Scientist: The target is a DUF2795 domain-containing protein, and the first parent is a 79-residue minibinder.
Target sequence: MAARPPQNDTSEPDSIEFGIAALADDVDTADIDYPADATEITRALDDVSVPIDAAGNTVAISDALAAAPKDRFDSRRDLLETLHPVFEEFRAKASKSLMGRLRSLVPF
Starting binder sequence: GKKLKIKYVEFDGDEDEDIEFVRVEIIDDDDDDDTLEVRFTFKFNGKTYIFDSFIESDKYSYSLQIDSGKRVTAELKLQ

A model of the two together, with the target as the first chain:
């Protein structure tokens, strides 16, 4: 009984966001003035690392923006929509690397 | 508005693991754009996850890496 932490809050703490859902929270907090370029966005977000999958892999926003097909964004939606496929590419790469590492750690 | 439905789901993961898609909902609907901002809510091994995506509105097969070596593929239909 005493070893179990209290779990009496039924609000959103049990929900885990990743990808642009997680980035959107950071973007909304940063209150970016659009149009904005990659340097301004990176600075506004303090180069935050964004969780990109359920496994806990992350990508720094500066790395995501460097991989994007453009470096200037007209709106919140433009930024998120542009970065969505970028995060998918990073997620695919992380999945391959993580899968390889986990198989090496399992003794079979 | 528009509503999305998950048509079917394939899960490539461990036998003792379960995934359940709780809901798919459109969270930003721009009538001039064929692209929808969509929020997936799903349960995986007792935890609830939220994942947002941008998908084309006419028909979409969506594949998501959710954990190490585990992938879910869903087919969506706009209603």
């Amino acid at each position: 009984m005493a070893a179990r932490p209290p779990q009496n809050d039924t609000s959103e703490p049990d929900s885990i966001e990743f990808g642009i859902a997680a980035l959107a929270d950071d973007v909304d907090t940063a209150d970016i003035d659009y149009p904005a370029d990659a340097t301004e966005i990176t600075r506004a977000l303090d180069d935050v690392s964004v969780p990109i999958d359920a496994a806990g892999n992350t990508v720094a926003i500066s790395d995501a923006l460097a991989a994007a097909p453009k470096d200037r964004f007209d709106s919140r939606r433009d930024l998120l929509e542009t970065l969505h496929p970028v995060f998918e590419e990073f997620r695919a790469k992380a999945s391959k690397s993580l899968m390889g590492r986990l198989r090496s750690l399992v003794p079979f | 508005g528009k509503k999305l439905k998950i048509k079917y789901v394939e899960f490539d993961g461990d036998e003792d693991e379960d995934i359940e898609f709780v809901r798919v909902e459109i969270i930003d609907d721009d009538d001039d754009d064929d692209t929808l901002e969509v929020r997936f809510t799903f349960k995986f091994n007792g935890k609830t996850y939220i994942f947002d995506s941008f998908i084309e509105s006419d028909k979409y097969s969506y594949s998501l890496q959710i954990d190490s070596g585990k992938r879910v593929t869903a087919e969506l239909k706009l209603q």
The structures come from modelling, and so does every verdict on binding: all are predictions, not measurements. How does D28S + D33I + F54M, with swaps in strand 2, a loop and strand 4, affect the binder compared with the parent?

Colleague: It probably underperforms the parent, which stays in place. In the parent, Asp28 and Asp33 both form salt bridges with the target's Arg77. Ser28 only grazes that arginine, and Ile33 has no lasting contact. Met54 keeps Phe54's neighbours Ile20, Leu80, Glu81 and His84 on the target but loses Arg77. A likely reason is the missing negative charge beside Arg77, though the swaps came together.

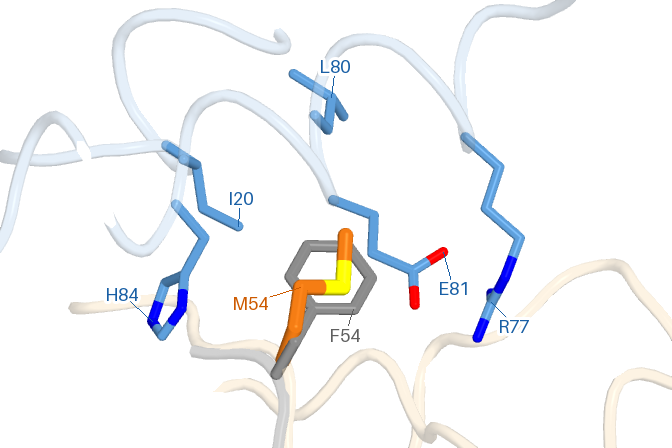
Close-up of F54M near the target's Ile20, Arg77, Leu80, Glu81 and His84, with the old side chain gray, the new one orange and the target blue. Dashes in these pictures mark polar contacts in a single prediction; only those that persist from model to model count as bonds in the text.

Scientist: Does F51H + F54P, both in strand 4, hurt or help predicted binding to the target?

Colleague: It hurts, and by a large predicted margin, so the parent stays. Phe51 lies against the target's Phe18 and Arg91, while Phe54 covers Ile20, Arg77, Leu80, Glu81 and His84. The variant has no reliable modelled pose, so its new contacts can't be read. Proline is a poor fit for a strand, which may contribute, but His51 could matter as well.

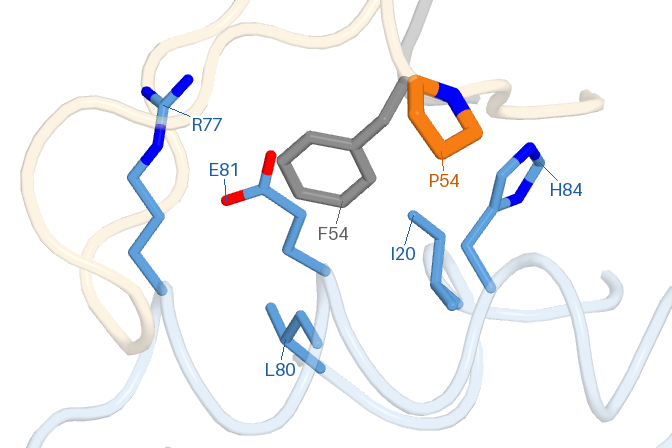
Close-up of F54P, laid onto the earlier design's pose, with the target's Ile20, Arg77, Leu80, Glu81 and His84.

Scientist: Could F51W + F54W, which keeps both positions aromatic, give a tighter hold on the target?

Colleague: No, a much looser hold is predicted, and the parent is unchanged. Again the model settles on no trustworthy placement, so neither tryptophan has contacts to interpret. Both swaps preserve aromatic character but add bulk. Size is therefore a plausible problem, at one position or both.

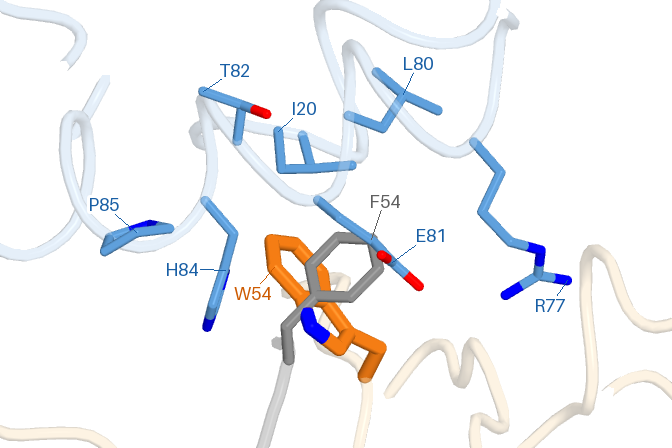
Close-up of F54W with the target's Ile20, Arg77, Leu80, Glu81, Thr82, His84 and Pro85.

Scientist: Does T48V + F54M + I66V outperform the parent? The first two swaps are in strand 4 and the third is in strand 5.

Colleague: No, it is predicted to underperform badly, so the parent stays. Thr48 touches the target's Ser15 and pairs backbone to backbone with Ile16; Ile66 pairs the same way with Ala54. The variant's pose is too uncertain to show what survives. Met54 kept a readable pose in the first variant, so it doesn't explain this collapse by itself. The contacts leave the cause open.

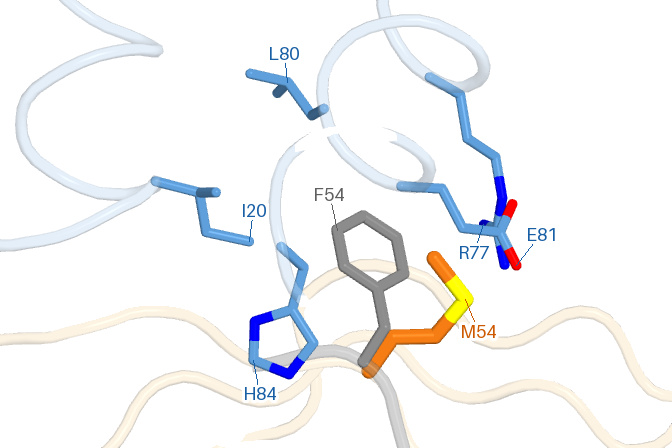
Close-up of F54M, laid onto the earlier design's pose, with the target's Ile20, Arg77, Leu80, Glu81 and His84.

Scientist: Would E37L + K47R + F51N be expected to raise or lower predicted binding? Position 37 is in strand 3; the others are in strand 4.

Colleague: Raise it, most likely, so this variant becomes the parent. Asn51 gives up Phe51's contact with the target's Arg91 but stays against Phe18 and hydrogen-bonds to that residue's backbone. Arg47 now lies along Ile16, which Lys47 only brushed. Leu37 makes slight contact with Ile20, where Glu37 had grazed Arg77 and Leu80. Tyr62 loses its hydrogen bond to Glu88. Asparagine's polar side chain can form a bond that phenylalanine's can't, which may help, but the effects of the three swaps can't be separated.

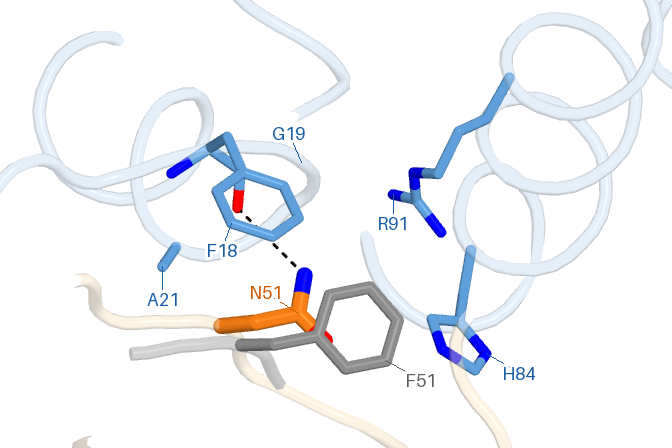
Close-up of F51N with the target's Phe18, Gly19, Ala21, His84 and Arg91.

Scientist: True or false: D33E + F54L + Q65M, in a loop, strand 4 and strand 5, would outperform this new parent.

Colleague: False, it would probably underperform, and the parent stays. Glu33 keeps the negative charge but loses Asp33's salt bridge with the target's Arg77. Leu54 reaches only Glu81 and His84, well short of Phe54's coverage. Met65 exchanges Gln65's hydrogen bond to Ser95 for contact with Ala92. Leucine's smaller, non-aromatic side chain may cover too little here, though all three positions lose something.

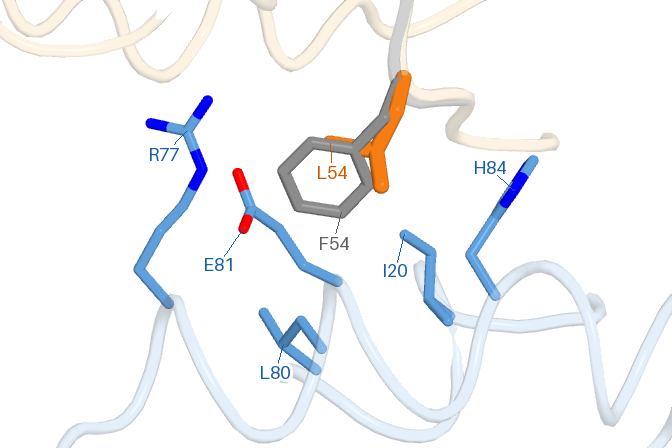
Close-up of F54L with the target's Ile20, Arg77, Leu80, Glu81 and His84.

Scientist: How does D29S + D52H + Q65E, in a loop, strand 4 and strand 5, compare with the parent?

Colleague: It probably underperforms, so nothing is carried forward. His52 still sits against the target's Ile20 and Ala21, as Asp52 did, and Glu65 retains the hydrogen bond to Ser95. Ser29 loses Asp29's faint touch on Arg77. Less negative charge near that arginine may cost something, but the contacts barely change and explain little.

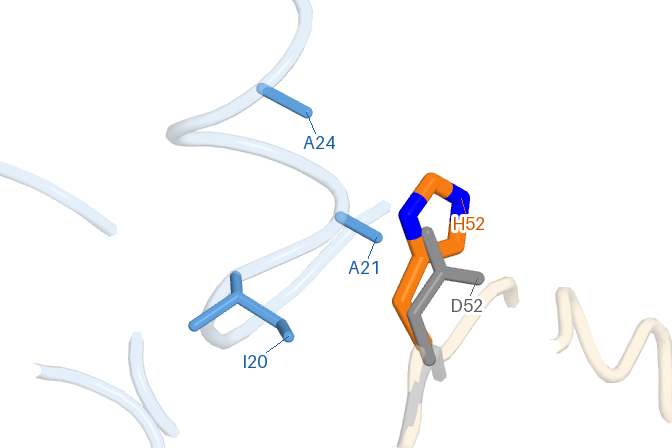
Close-up of D52H with the target's Ile20, Ala21 and Ala24.

Scientist: Does Y49L + D67A + S68P, in strand 4, strand 5 and the loop after it, hurt or help?

Colleague: It helps, according to the prediction, and becomes the parent. Leu49 holds the same target neighbours as Tyr49: Ile16, Phe18 and Ala54. Pro68 loses Ser68's hydrogen bond to the backbone of Ser95 but rests against Ser95 and Leu98. Ala67 touches Asp53 and Ala55 only lightly. Elsewhere, Gln65 gains contact with Arg91 while Phe42 loses Phe18. Leucine suits this greasy patch without needing a ring, a reasonable inference that still doesn't isolate the source of the gain.

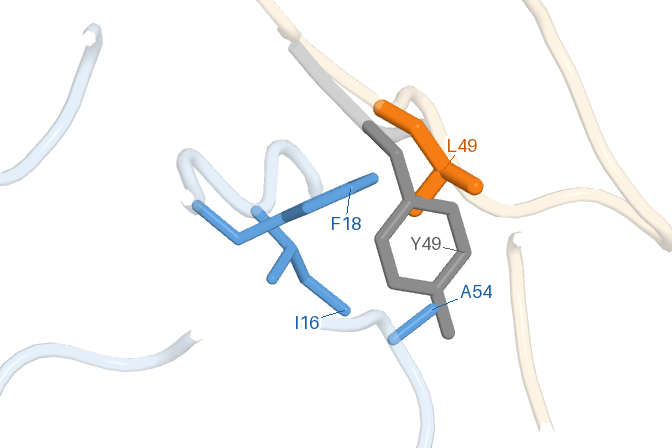
Close-up of Y49L with the target's Ile16, Phe18 and Ala54.

Scientist: Could L36R + L49I + D52E, in strand 3 and twice in strand 4, tighten the hold?

Colleague: No, a looser hold is predicted, so the parent stays. Ile49 keeps the target's Phe18 but loses Ile16 and Ala54. Glu52 still meets Ile20 and Ala21, and Arg36, like Leu36, only skims Arg77. Asp33 and Thr35 gain contacts with Arg77, but Ile50 and Asn51 lose hydrogen bonds to Phe18. Isoleucine is as greasy as leucine, so side-chain shape may matter at 49.

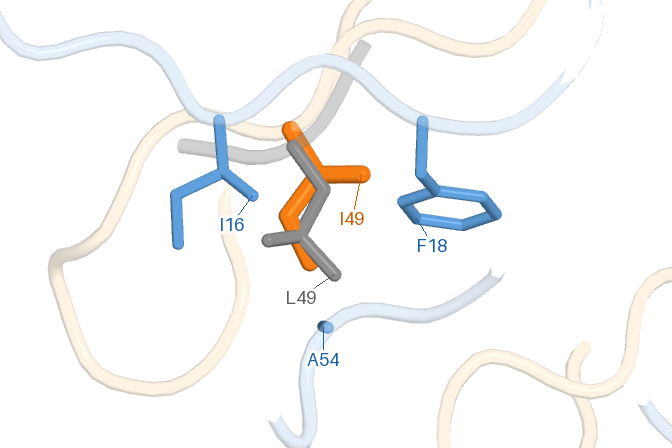
Close-up of L49I with the target's Ile16, Phe18 and Ala54.

Scientist: Does L37I + R47M + A67S, in strands 3, 4 and 5, outperform the parent?

Colleague: No, it is predicted to fall far behind, leaving the parent in place. Yet Met47 still lies against the target's Ile16, and Ser67 still brushes Asp53 and Ala55. Ile37 trades a light touch on Ile20 for one on Arg77. Phe44, Gln65 and Pro68 even gain contacts, with Ala54, Ser95 and Ala55 respectively. Met47 lacks arginine's positive charge, but the contacts don't account for so large a drop.

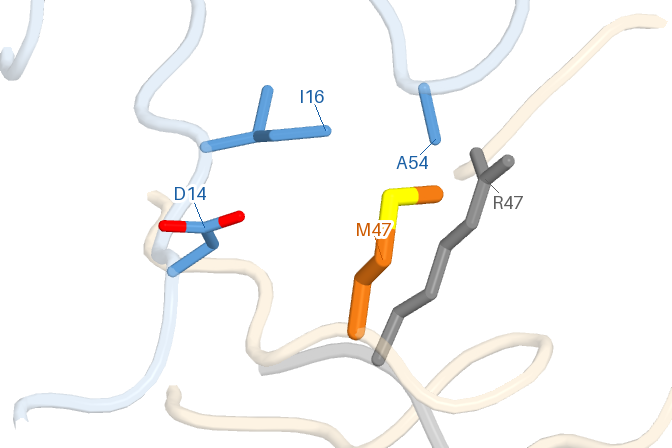
Close-up of R47M with the target's Asp14, Ile16 and Ala54.

Scientist: Would D33S + S53A, in a loop and strand 4, be expected to raise or lower predicted binding?

Colleague: Raise it, most likely, making this the parent. Ser33 replaces Asp33's salt bridge to the target's Arg77 with a hydrogen bond. Ala53 loses Ser53's hydrogen bond to His84 and only skims Ile20 and His84. Meanwhile, Thr35 gains hydrogen bonds to Arg77 and Glu81. In the starting design Asp33 also sat near the like-charged Glu81, so removing that negative charge may help. The two swaps remain unseparated.

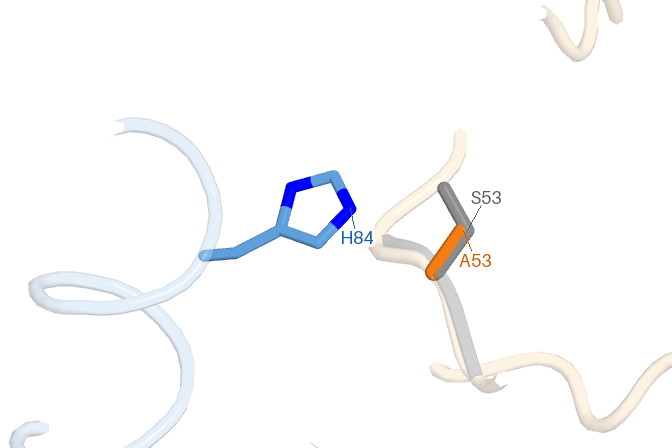
Close-up of S53A with the target's His84.

Scientist: True or false: E15Q + L64Q + A74V, in a loop, strand 5 and strand 6, would outperform the parent.

Colleague: False, it would underperform by a wide margin, by this prediction. The parent stays. Leu64 rests against the target's Phe18 and Arg91; Gln64 loses both. Positions 15 and 74 have no lasting target contact before or after. Tyr62 gains hydrogen bonds to His84 and Glu88, but Asn51 and Gln65 lose theirs to the backbones of Phe18 and Arg91. Swapping a greasy side chain for a polar one at 64 is the likeliest problem, though not an isolated one.

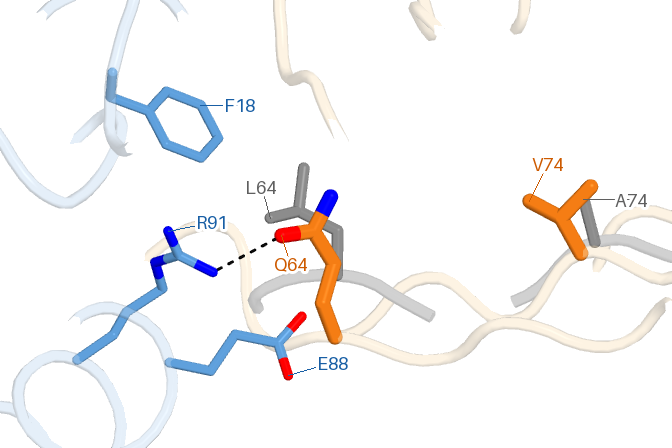
Close-up of L64Q and A74V with the target's Phe18, Glu88 and Arg91.

Scientist: How does D14P + E15Q, entirely within a loop, affect the binder?

Colleague: It probably underperforms the parent, which stays. Neither position touches the target before or after, so any effect must be indirect. The modelled interface loses the hydrogen bonds from Asn51 to the backbone of the target's Phe18 and from Gln65 to that of Arg91. Proline's rigidity may disturb the binder's own fold, but the contacts can't confirm it.

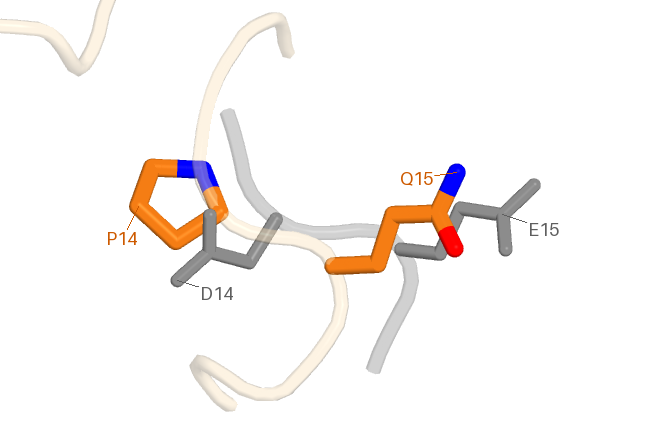
Close-up of D14P and E15Q, with no target residue close enough to be drawn.

Scientist: Does D28E + I66L, in strands 2 and 5, hurt or help?

Colleague: Neither; binding is predicted to stay about the same, and the parent is kept. Glu28 preserves Asp28's salt bridge with the target's Arg77 and adds one with Arg76. Leu66 keeps the backbone pairing with Ala54 and also covers Phe18 and Ala54. Pro68 gains Leu98, while Gln65 loses its bond to Arg91's backbone. Retaining the negative charge at 28 plausibly helps preserve the predicted binding.

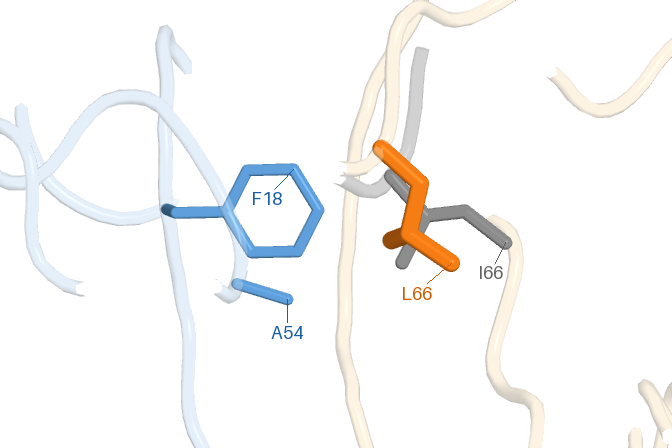
Close-up of I66L with the target's Phe18 and Ala54.

Scientist: Could E15Q + T35K + D58T, with position 35 in strand 3 and the others in loops, give a tighter hold?

Colleague: No, the hold is expected to stay similar, so the parent remains. Lys35 keeps the backbone hydrogen bond to the target's Arg77. It replaces Thr35's side-chain hydrogen bonds to Arg77 and Glu81 with a salt bridge to Glu81. That attraction may offset the loss. Positions 15 and 58 have no steady target contact either way.

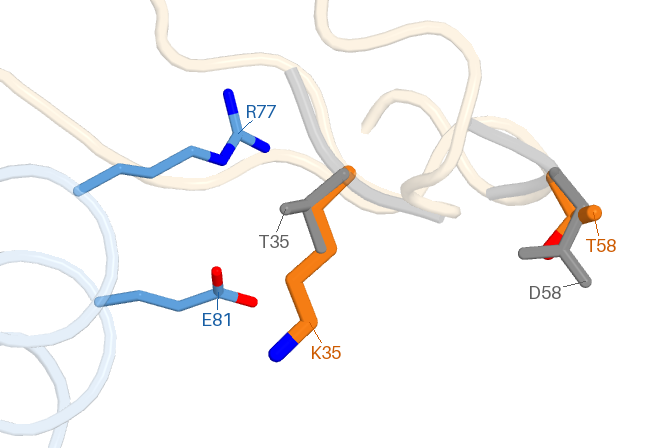
Close-up of T35K and D58T with the target's Arg77 and Glu81.

Scientist: Does L36Y + D52V + K70S, in strands 3, 4 and 6, outperform the parent?

Colleague: No, it is predicted to do far worse, and the parent stays. Val52 still rests against the target's Ile20 and Ala21, Tyr36 loses a glancing touch on Arg77, and position 70 never makes contact. Asn51 and Gln65 lose their bonds to the backbones of Phe18 and Arg91. The D14P + E15Q variant lost those too, with a smaller predicted drop, so they don't explain the full damage. Losing Asp52's charge may contribute.

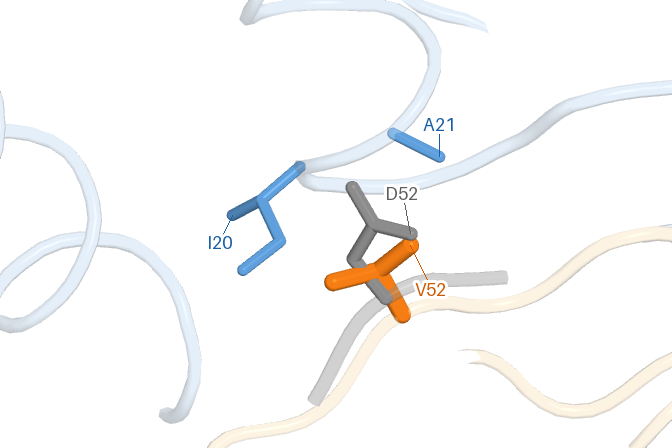
Close-up of D52V with the target's Ile20 and Ala21.

Scientist: Relative to the parent, what is the expected effect of I6P + Q65P + I66L, in strand 1 and twice in strand 5: stronger or weaker predicted binding?

Colleague: Weaker, most likely, and by a large predicted margin; the parent stays. Pro65 still touches the target's Arg91 but loses Gln65's hydrogen bonds to Arg91's backbone and to Ser95. Leu66 loses the backbone pairing with Ala54 that it kept alongside D28E. Asn51 also loses its bond to Phe18. Position 6 has no target contact. The prolines probably disturb the strands, but their effects can't be separated.

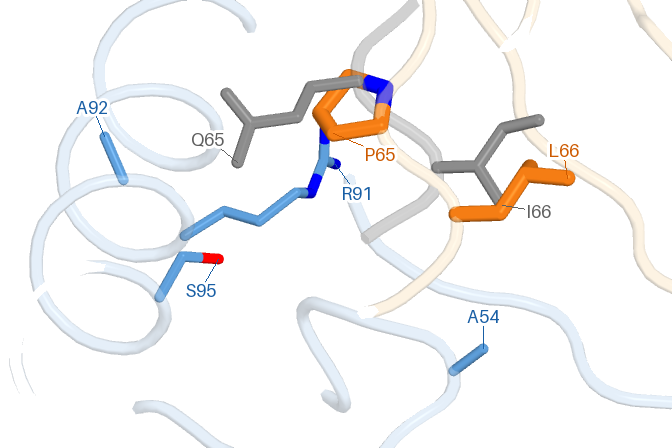
Close-up of Q65P and I66L with the target's Ala54, Arg91, Ala92 and Ser95.

Scientist: Which design is best overall, and how does it compare with the start?

Colleague: The D33S + S53A variant, carrying the earlier accepted swaps, is the overall best, with far stronger predicted binding than the starting design.
Final binder sequence: GKKLKIKYVEFDGDEDEDIEFVRVEIIDDDDDSDTLLVRFTFKFNGRTLINDAFIESDKYSYSLQIAPGKRVTAELKLQ

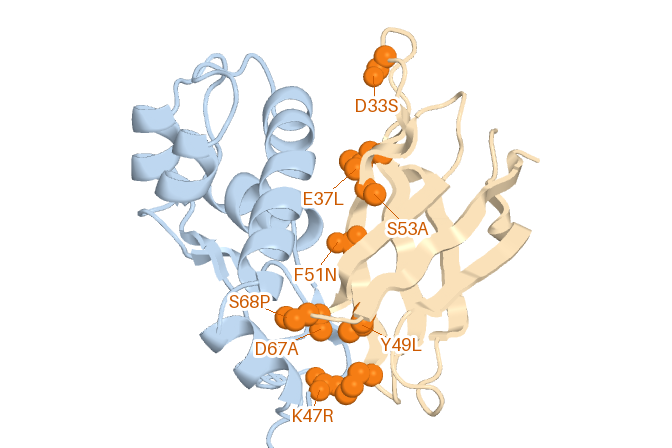
The whole final complex, with the target pale blue, the binder pale orange and side chains that differ from the start shown as orange spheres.

Scientist: What does this target want from a binder: which positions carry the interface, and what should a designer avoid?

Colleague: The predictions favor strand 4 as the core. Thr48 and Ile50 pair through their backbones with the target's Ile16 and Phe18. Leu49 supplies a greasy contact, and Asn51 a polar one. At 54, phenylalanine is the safest choice: every variant with methionine, leucine, tryptophan or proline there is predicted to fare worse, always alongside other swaps. Asp52 also looks worth keeping, since the histidine, glutamate and valine variants all lose predicted ground, although their local contacts persist.

In strand 5, the predictions favor greasy Leu64 and hydrogen-bonding Gln65 near the target's Arg91 and Ser95. Position 66 mainly needs its backbone pairing with Ala54; leucine appears tolerable there in one variant.

Around the target's Arg77, they favor an acid at 28, with small, polar Ser33 and Thr35 nearby. Lysine at 35 is a possible alternative because it can reach Glu81. The predictions also advise against proline within the strands, extra bulk at 51 and 54, and a polar side chain at 64. Since the swaps were tested in groups, these are leads to test singly, not settled rules.